# Reading a nanobody interface, swap by swap

The target was a putative bacterial pterin-4-alpha-carbinolamine dehydratase, possibly one domain of it, and the binder was a 124-residue nanobody. Every structure and binding effect described here was predicted by computation, not measured.

Target sequence: MVGRRGQEGAMAADEDTIEPPHGWELTGDRLHRELEFADFTEAFAFMTRVAAEAERMDHHPDWSNSYNTVTIDLVSHDAGGLTSRDQALAEAINSLVDAPDDV

Starting nanobody: QVQLQESGGGLVQPGGSLRLSCAASGRTLSIIKMGWFRQAPGKGREFVASIILVLGITDYTDSVKGRFTISRDNAKNTMYLQMNNLKPEDTATYYCARRRLGARTRGEEGYDHWGQGTQVTVSS

Numbering runs sequentially along each chain, without an antibody scheme.

The nanobody began with all three binding loops on the target. In CDR1, R27 hydrogen-bonded to the backbone of target S95, while the I31 backbone and the I32 side chain met target R49. In CDR2, I52, V54, L55 and I57 covered a helical face formed by target T41, F44, A45 and T48. In CDR3, R98 and R104 made salt bridges with target D98 and E36, L101 and G102 met target E42, and D112 lay near the like-charged target D102.

Each step changed the nanobody's best design so far, called the parent.

## Step 1

R98K with R104Q was level with the parent by the score, and was not adopted. Lysine preserved the salt bridge to target D98. Glutamine lost the bridge to target E36 and only grazed F37 and A38, suggesting that this charge pair was dispensable.

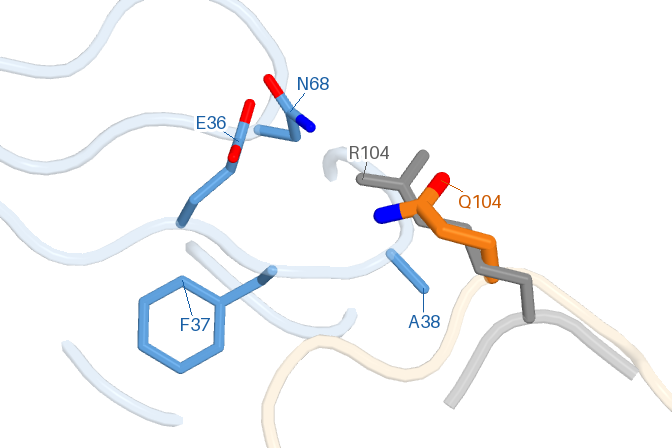
R104Q near target E36, F37, A38 and N68, with the old side chain gray, the new one orange and target residues blue. Here and below, any dashes link polar atoms that lie close in one sampled model; the text follows the consensus of the predictions, so the two can differ.

## Step 2

V54L with D112P scored as inferior. V54 had rested against target A45 and T48, and D112 near target D102, but the variant could not be placed reliably. A longer leucine might have crowded the helix, or proline might have distorted CDR3.

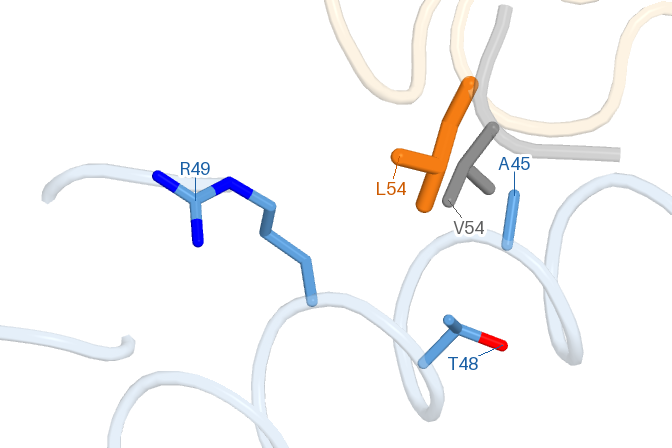
V54L beside target A45, T48 and R49.

## Step 3

S30P and G102H together were inferior by the score, leaving the binding position uncertain. S30 had only skimmed target S95 and L96, whereas the G102 backbone had hydrogen-bonded to target E42. Glycine permits close approaches that histidine may have blocked, though proline could also have strained CDR1.

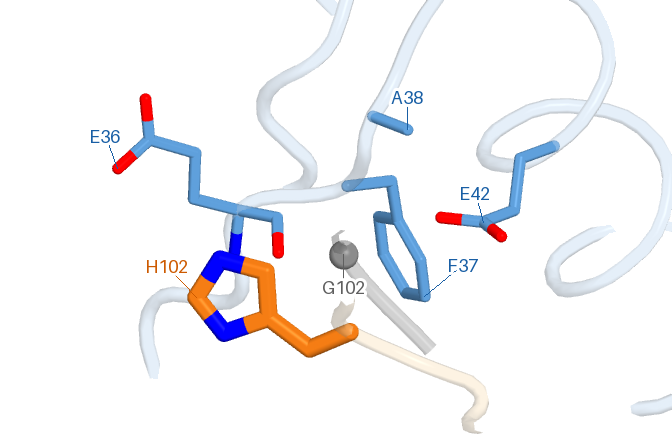
G102H laid onto the parent's pose, with target E36, F37, A38 and E42.

## Step 4

The score judged R98Y with R100N inferior, and no dependable pose emerged. R100 had hardly met target E42, but R98 had paired with target D98. Lysine's earlier adequacy at 98 hinted that positive charge mattered there, although both swaps removed it.

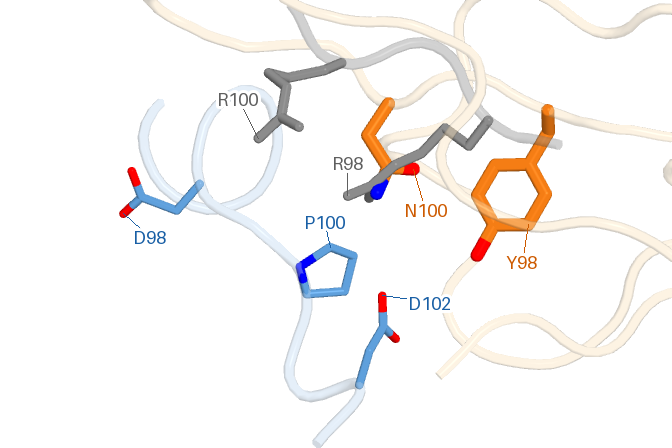
R98Y and R100N with target D98, P100 and D102.

## Step 5

G102S with A103P was inferior to the parent by the score. The modelled complex became uncertain, where G102 had bonded to target E42 and A103 had brushed target A38. Both swaps restrict the backbone, so this stretch may have needed its flexibility.

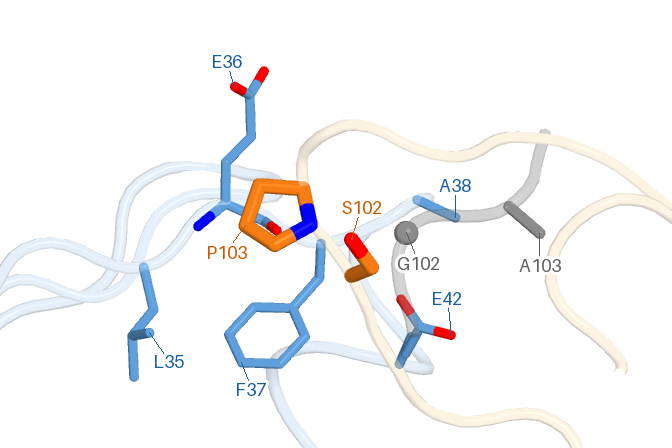
G102S and A103P overlaid on the parent's pose, near target E36, F37, A38 and E42.

## Step 6

I52Q with R99K was superior by the score and became the parent. Glutamine replaced a nonpolar contact at target T41 with a hydrogen bond to its backbone. K99 formed a salt bridge with target E42, which arginine had scarcely reached. Either polar pairing could have helped.

Elsewhere, the L29 backbone and V54 gained contact with target R49, and S30 with target L96, while L55 left target A45.

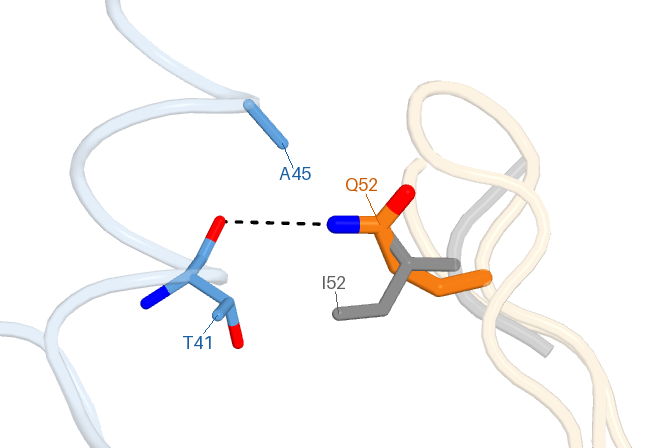
I52Q beside target T41 and A45.

## Step 7

I31K with L53I proved far inferior by the score, with no trustworthy placement. The I31 backbone had bonded to target R49, which L53 only grazed. Lysine may have been repelled by that arginine, though the branching of isoleucine could also have disturbed CDR2.

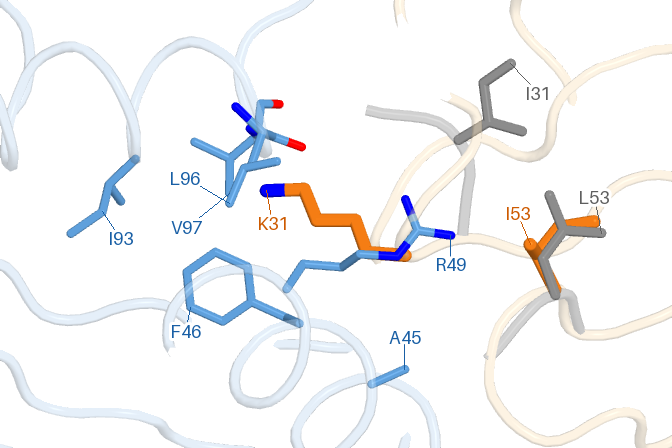
I31K and L53I laid onto the parent's pose, with target A45, F46, R49 and L96.

## Step 8

By the score, L29E with L101Y was far inferior. L29 had bonded through its backbone to target R49, and L101 had nestled against target E42 and V97. The variant's position was unresolved; tyrosine's bulk and glutamate's charge were both plausible causes.

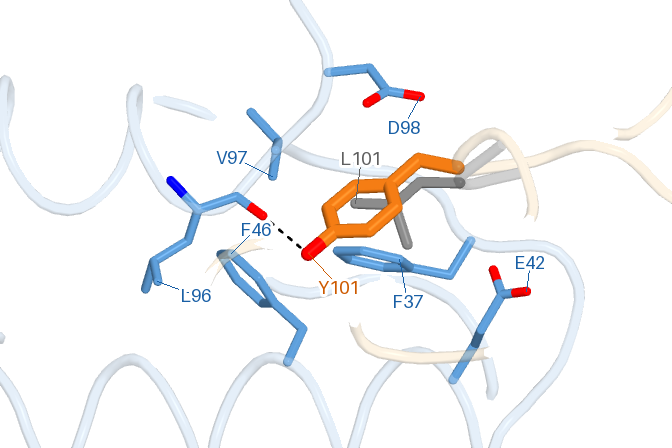
L101Y among target F37, E42, F46 and V97.

## Step 9

R27M with L55Y also scored as far inferior and yielded no reliable complex. Methionine could not reproduce the side-chain hydrogen bond from R27 to the backbone of target S95. Tyrosine may also have been too large where L55 had fitted against target T41 and F44.

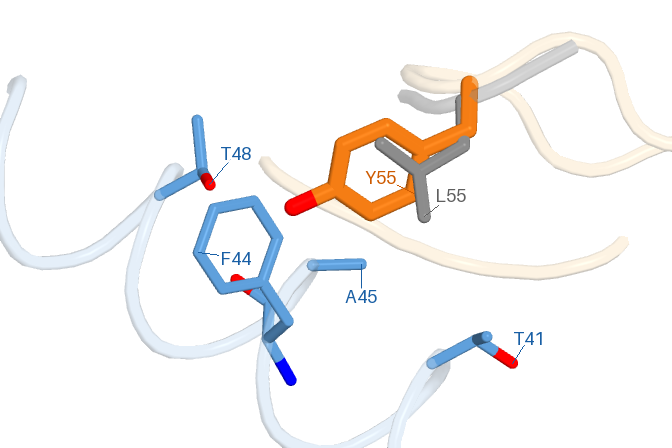
L55Y overlaid on the parent's pose, with target T41, F44, A45 and T48.

## Step 10

L29N with K33R came out superior by the score and was carried forward. N29 kept the backbone bond to target R49 and added contact with target L96, while L101 gained target F37. Residue 33 had no lasting target contact before or after, so any contribution from it was presumably indirect.

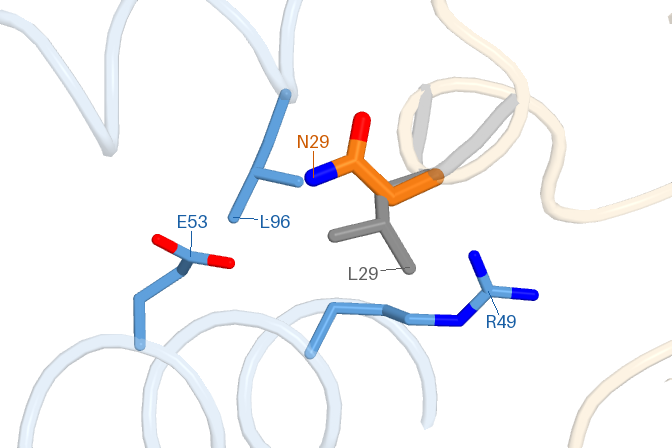
L29N near target R49, E53 and L96.

## Step 11

L101I with R104E was far inferior by the score. Isoleucine retained target F37 but lost leucine's contacts with E42 and V97. R104 had rested against target A38 and bonded to its backbone, whereas glutamate made no stable contact. Reversing the charge near target E36 and E42 may have pushed the loop away.

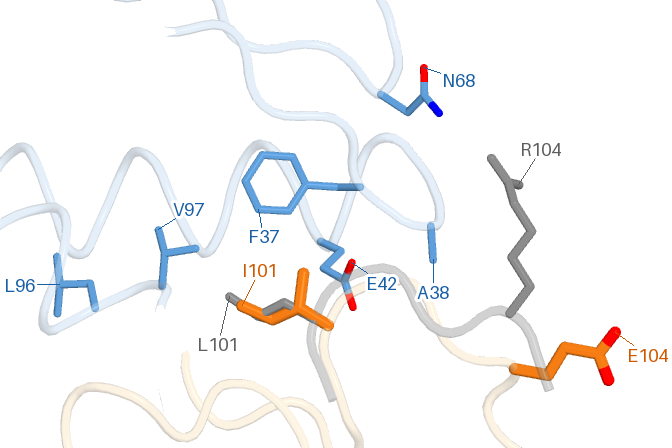
L101I and R104E with target F37, A38, E42 and V97.

## Step 12

L101I with D112L was superior by the score and became the new parent. This time I101 touched target F37, V97 and D98, and its backbone bonded to D98. L112 merely brushed target D102 and V103, where aspartate had no longer held a contact, but removing a negative charge may have eased repulsion.

R27 gained a bond to the backbone of target V97, I32 shifted from target A45 to E42, and N29 left target L96. The contrast with step 11 pointed to R104E as the likelier liability there.

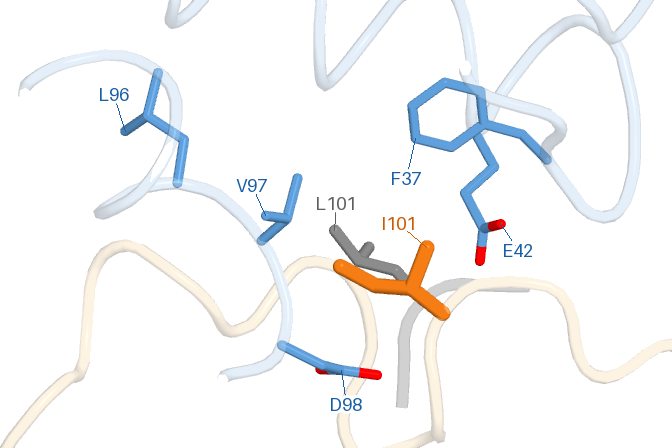
L101I among target F37, E42, V97 and D98.

## Step 13

The score rated I31N with I32V far inferior, and the pose became doubtful. I31 had bonded through its backbone to target R49, and I32 had lain against target E42 and F46. Shortening residue 32 may have weakened that packing, but the swaps could not be separated.

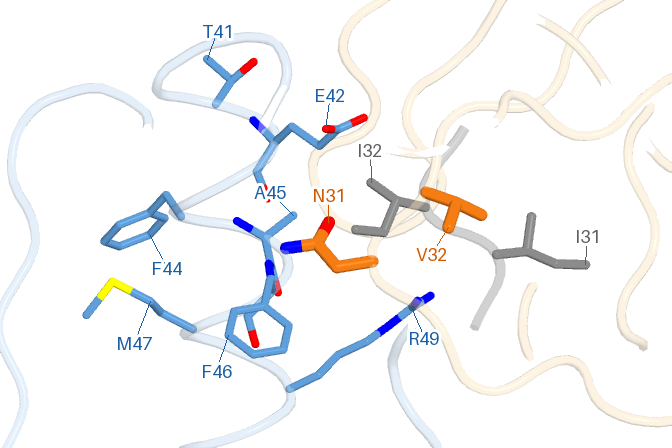
I31N and I32V laid onto the parent's pose, with target E42, A45, F46 and R49.

## Step 14

L53P with L112E was far inferior by the score and gave no credible pose. The old residues had only skimmed target R49 and target D102 and V103, respectively, so lost contacts explained little. Proline may have bent CDR2, while glutamate returned negative charge to an acidic neighborhood.

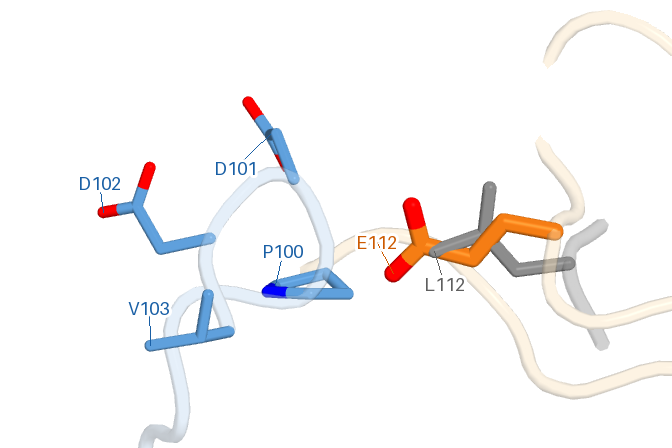
L112E near target D101, D102 and V103.

## Step 15

R100L with H113I scored as far inferior. Residue 100 kept a faint contact with target D98 but lost one with E42, and isoleucine gave up histidine's contact with target D102. These small changes seemed insufficient; losing positive charge near those acids may have added to the cost.

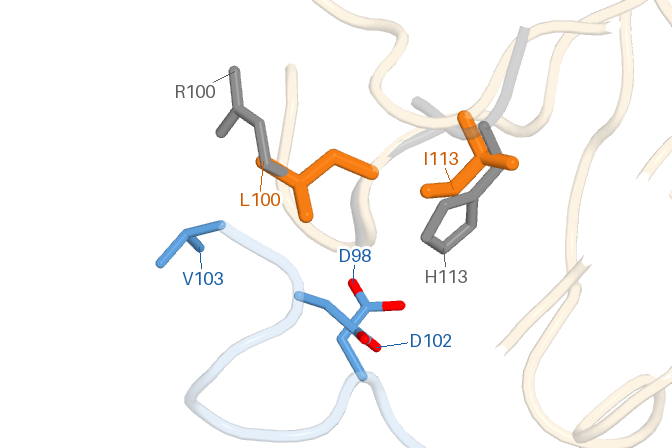
R100L and H113I with target D98, D102 and V103.

## Step 16

R27K with I31S was inferior by the score. R27 had bonded to the backbones of target N94 and V97 and formed a salt bridge with D102. Lysine bonded to the S95 and V97 backbones but lost the bridge, perhaps lacking arginine's reach. S31 kept the backbone bond to target R49, and new bonds from N29 to target S95 did not make up the difference.

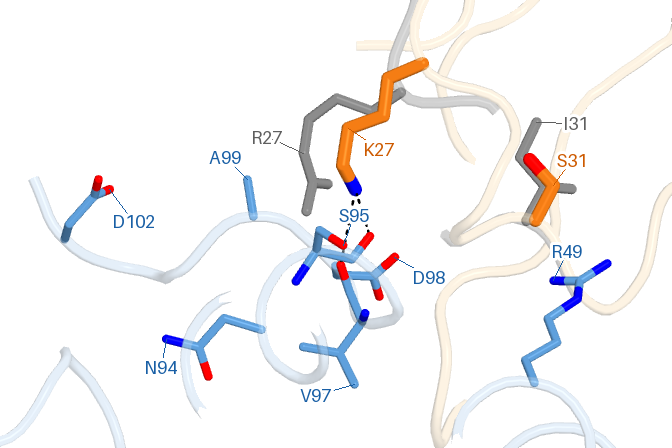
R27K and I31S with target R49, N94, S95, V97 and D102.

## Step 17

N29D with R104E was far inferior by the score. D29 lost the backbone bond to target R49 and sat near the like-charged target E53, while E104 again lost hold of target A38. R27 also lost its bond to target V97, and I32 its contact with target E42. Both swaps put acid near acid, as steps 8 and 11 had probably done.

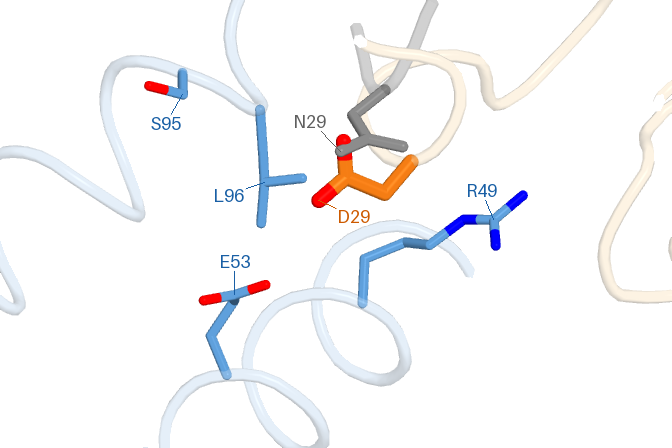
N29D near target R49, E53, S95 and L96.

## Step 18

N29F with I101L scored as inferior. F29 kept the backbone bond and spread across target R49, E53 and L96, yet broader contact did not pay. L101 kept its bond to target D98 but traded F37 for E42. Meanwhile R27 lost its bond to target V97, and I32 moved from target E42 to A45.

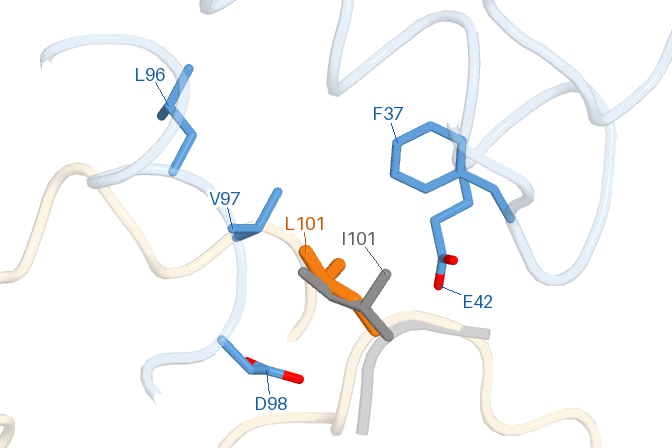
I101L with target F37, E42, V97 and D98.

## Step 19

Q52F with I101L was far inferior by the score. Phenylalanine lay against target T41 and E42 but could not replace glutamine's bond to the T41 backbone. L101 lost target F37 and V97. H113 gained a bond to the backbone of target D102, but R27, I32 and V54 lost target V97, E42 and A45, respectively. The larger drop than in step 18 suggested that the polar bond at 52 was valuable.

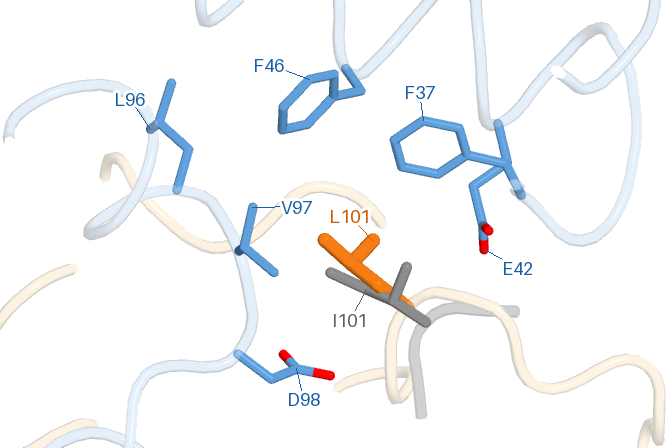
I101L among target F37, E42, F46, V97 and D98.

## The resulting design

The best design came from step 12 and carried L29N, K33R, I52Q, R99K, L101I and D112L. It was far superior to the start by the score, with a moderately confident predicted interface.

Final nanobody: QVQLQESGGGLVQPGGSLRLSCAASGRTNSIIRMGWFRQAPGKGREFVASIQLVLGITDYTDSVKGRFTISRDNAKNTMYLQMNNLKPEDTATYYCARKRIGARTRGEEGYLHWGQGTQVTVSS

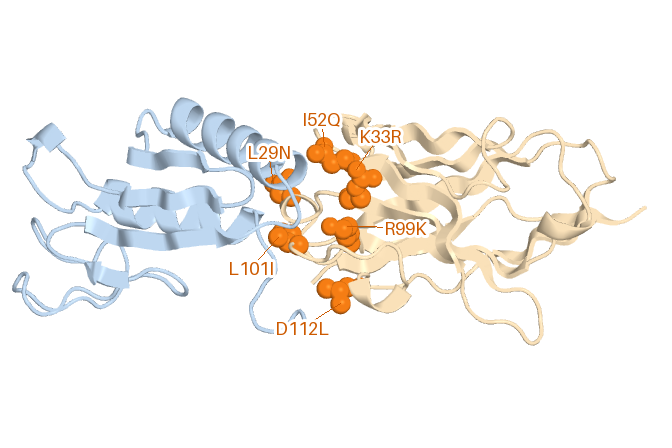
The final complex, with the target pale blue, the binder pale orange and side chains that differ from the start as orange spheres.

## What this target wants from a binder

Because swaps came in pairs, individual preferences remain inferences. The predictions favored positive binder residues facing the target's acids: R27 at D102, arginine or lysine at 98 facing D98, and K99 at E42. They favored modest aliphatic side chains at 32, 54, 55 and 57 along the target's T41 to R49 helix, and isoleucine at 101 against target F37 and V97.

Hydrogen bonds completed the predicted fit: Q52 and R104 to the backbones of target T41 and A38, the backbones of N29 and I31 to target R49, and that of G102 to target E42. The predictions argued against acids at binder positions 29, 104 and 112, prolines in the loops, replacing G102, and aromatic bulk at 52, 55 and 101.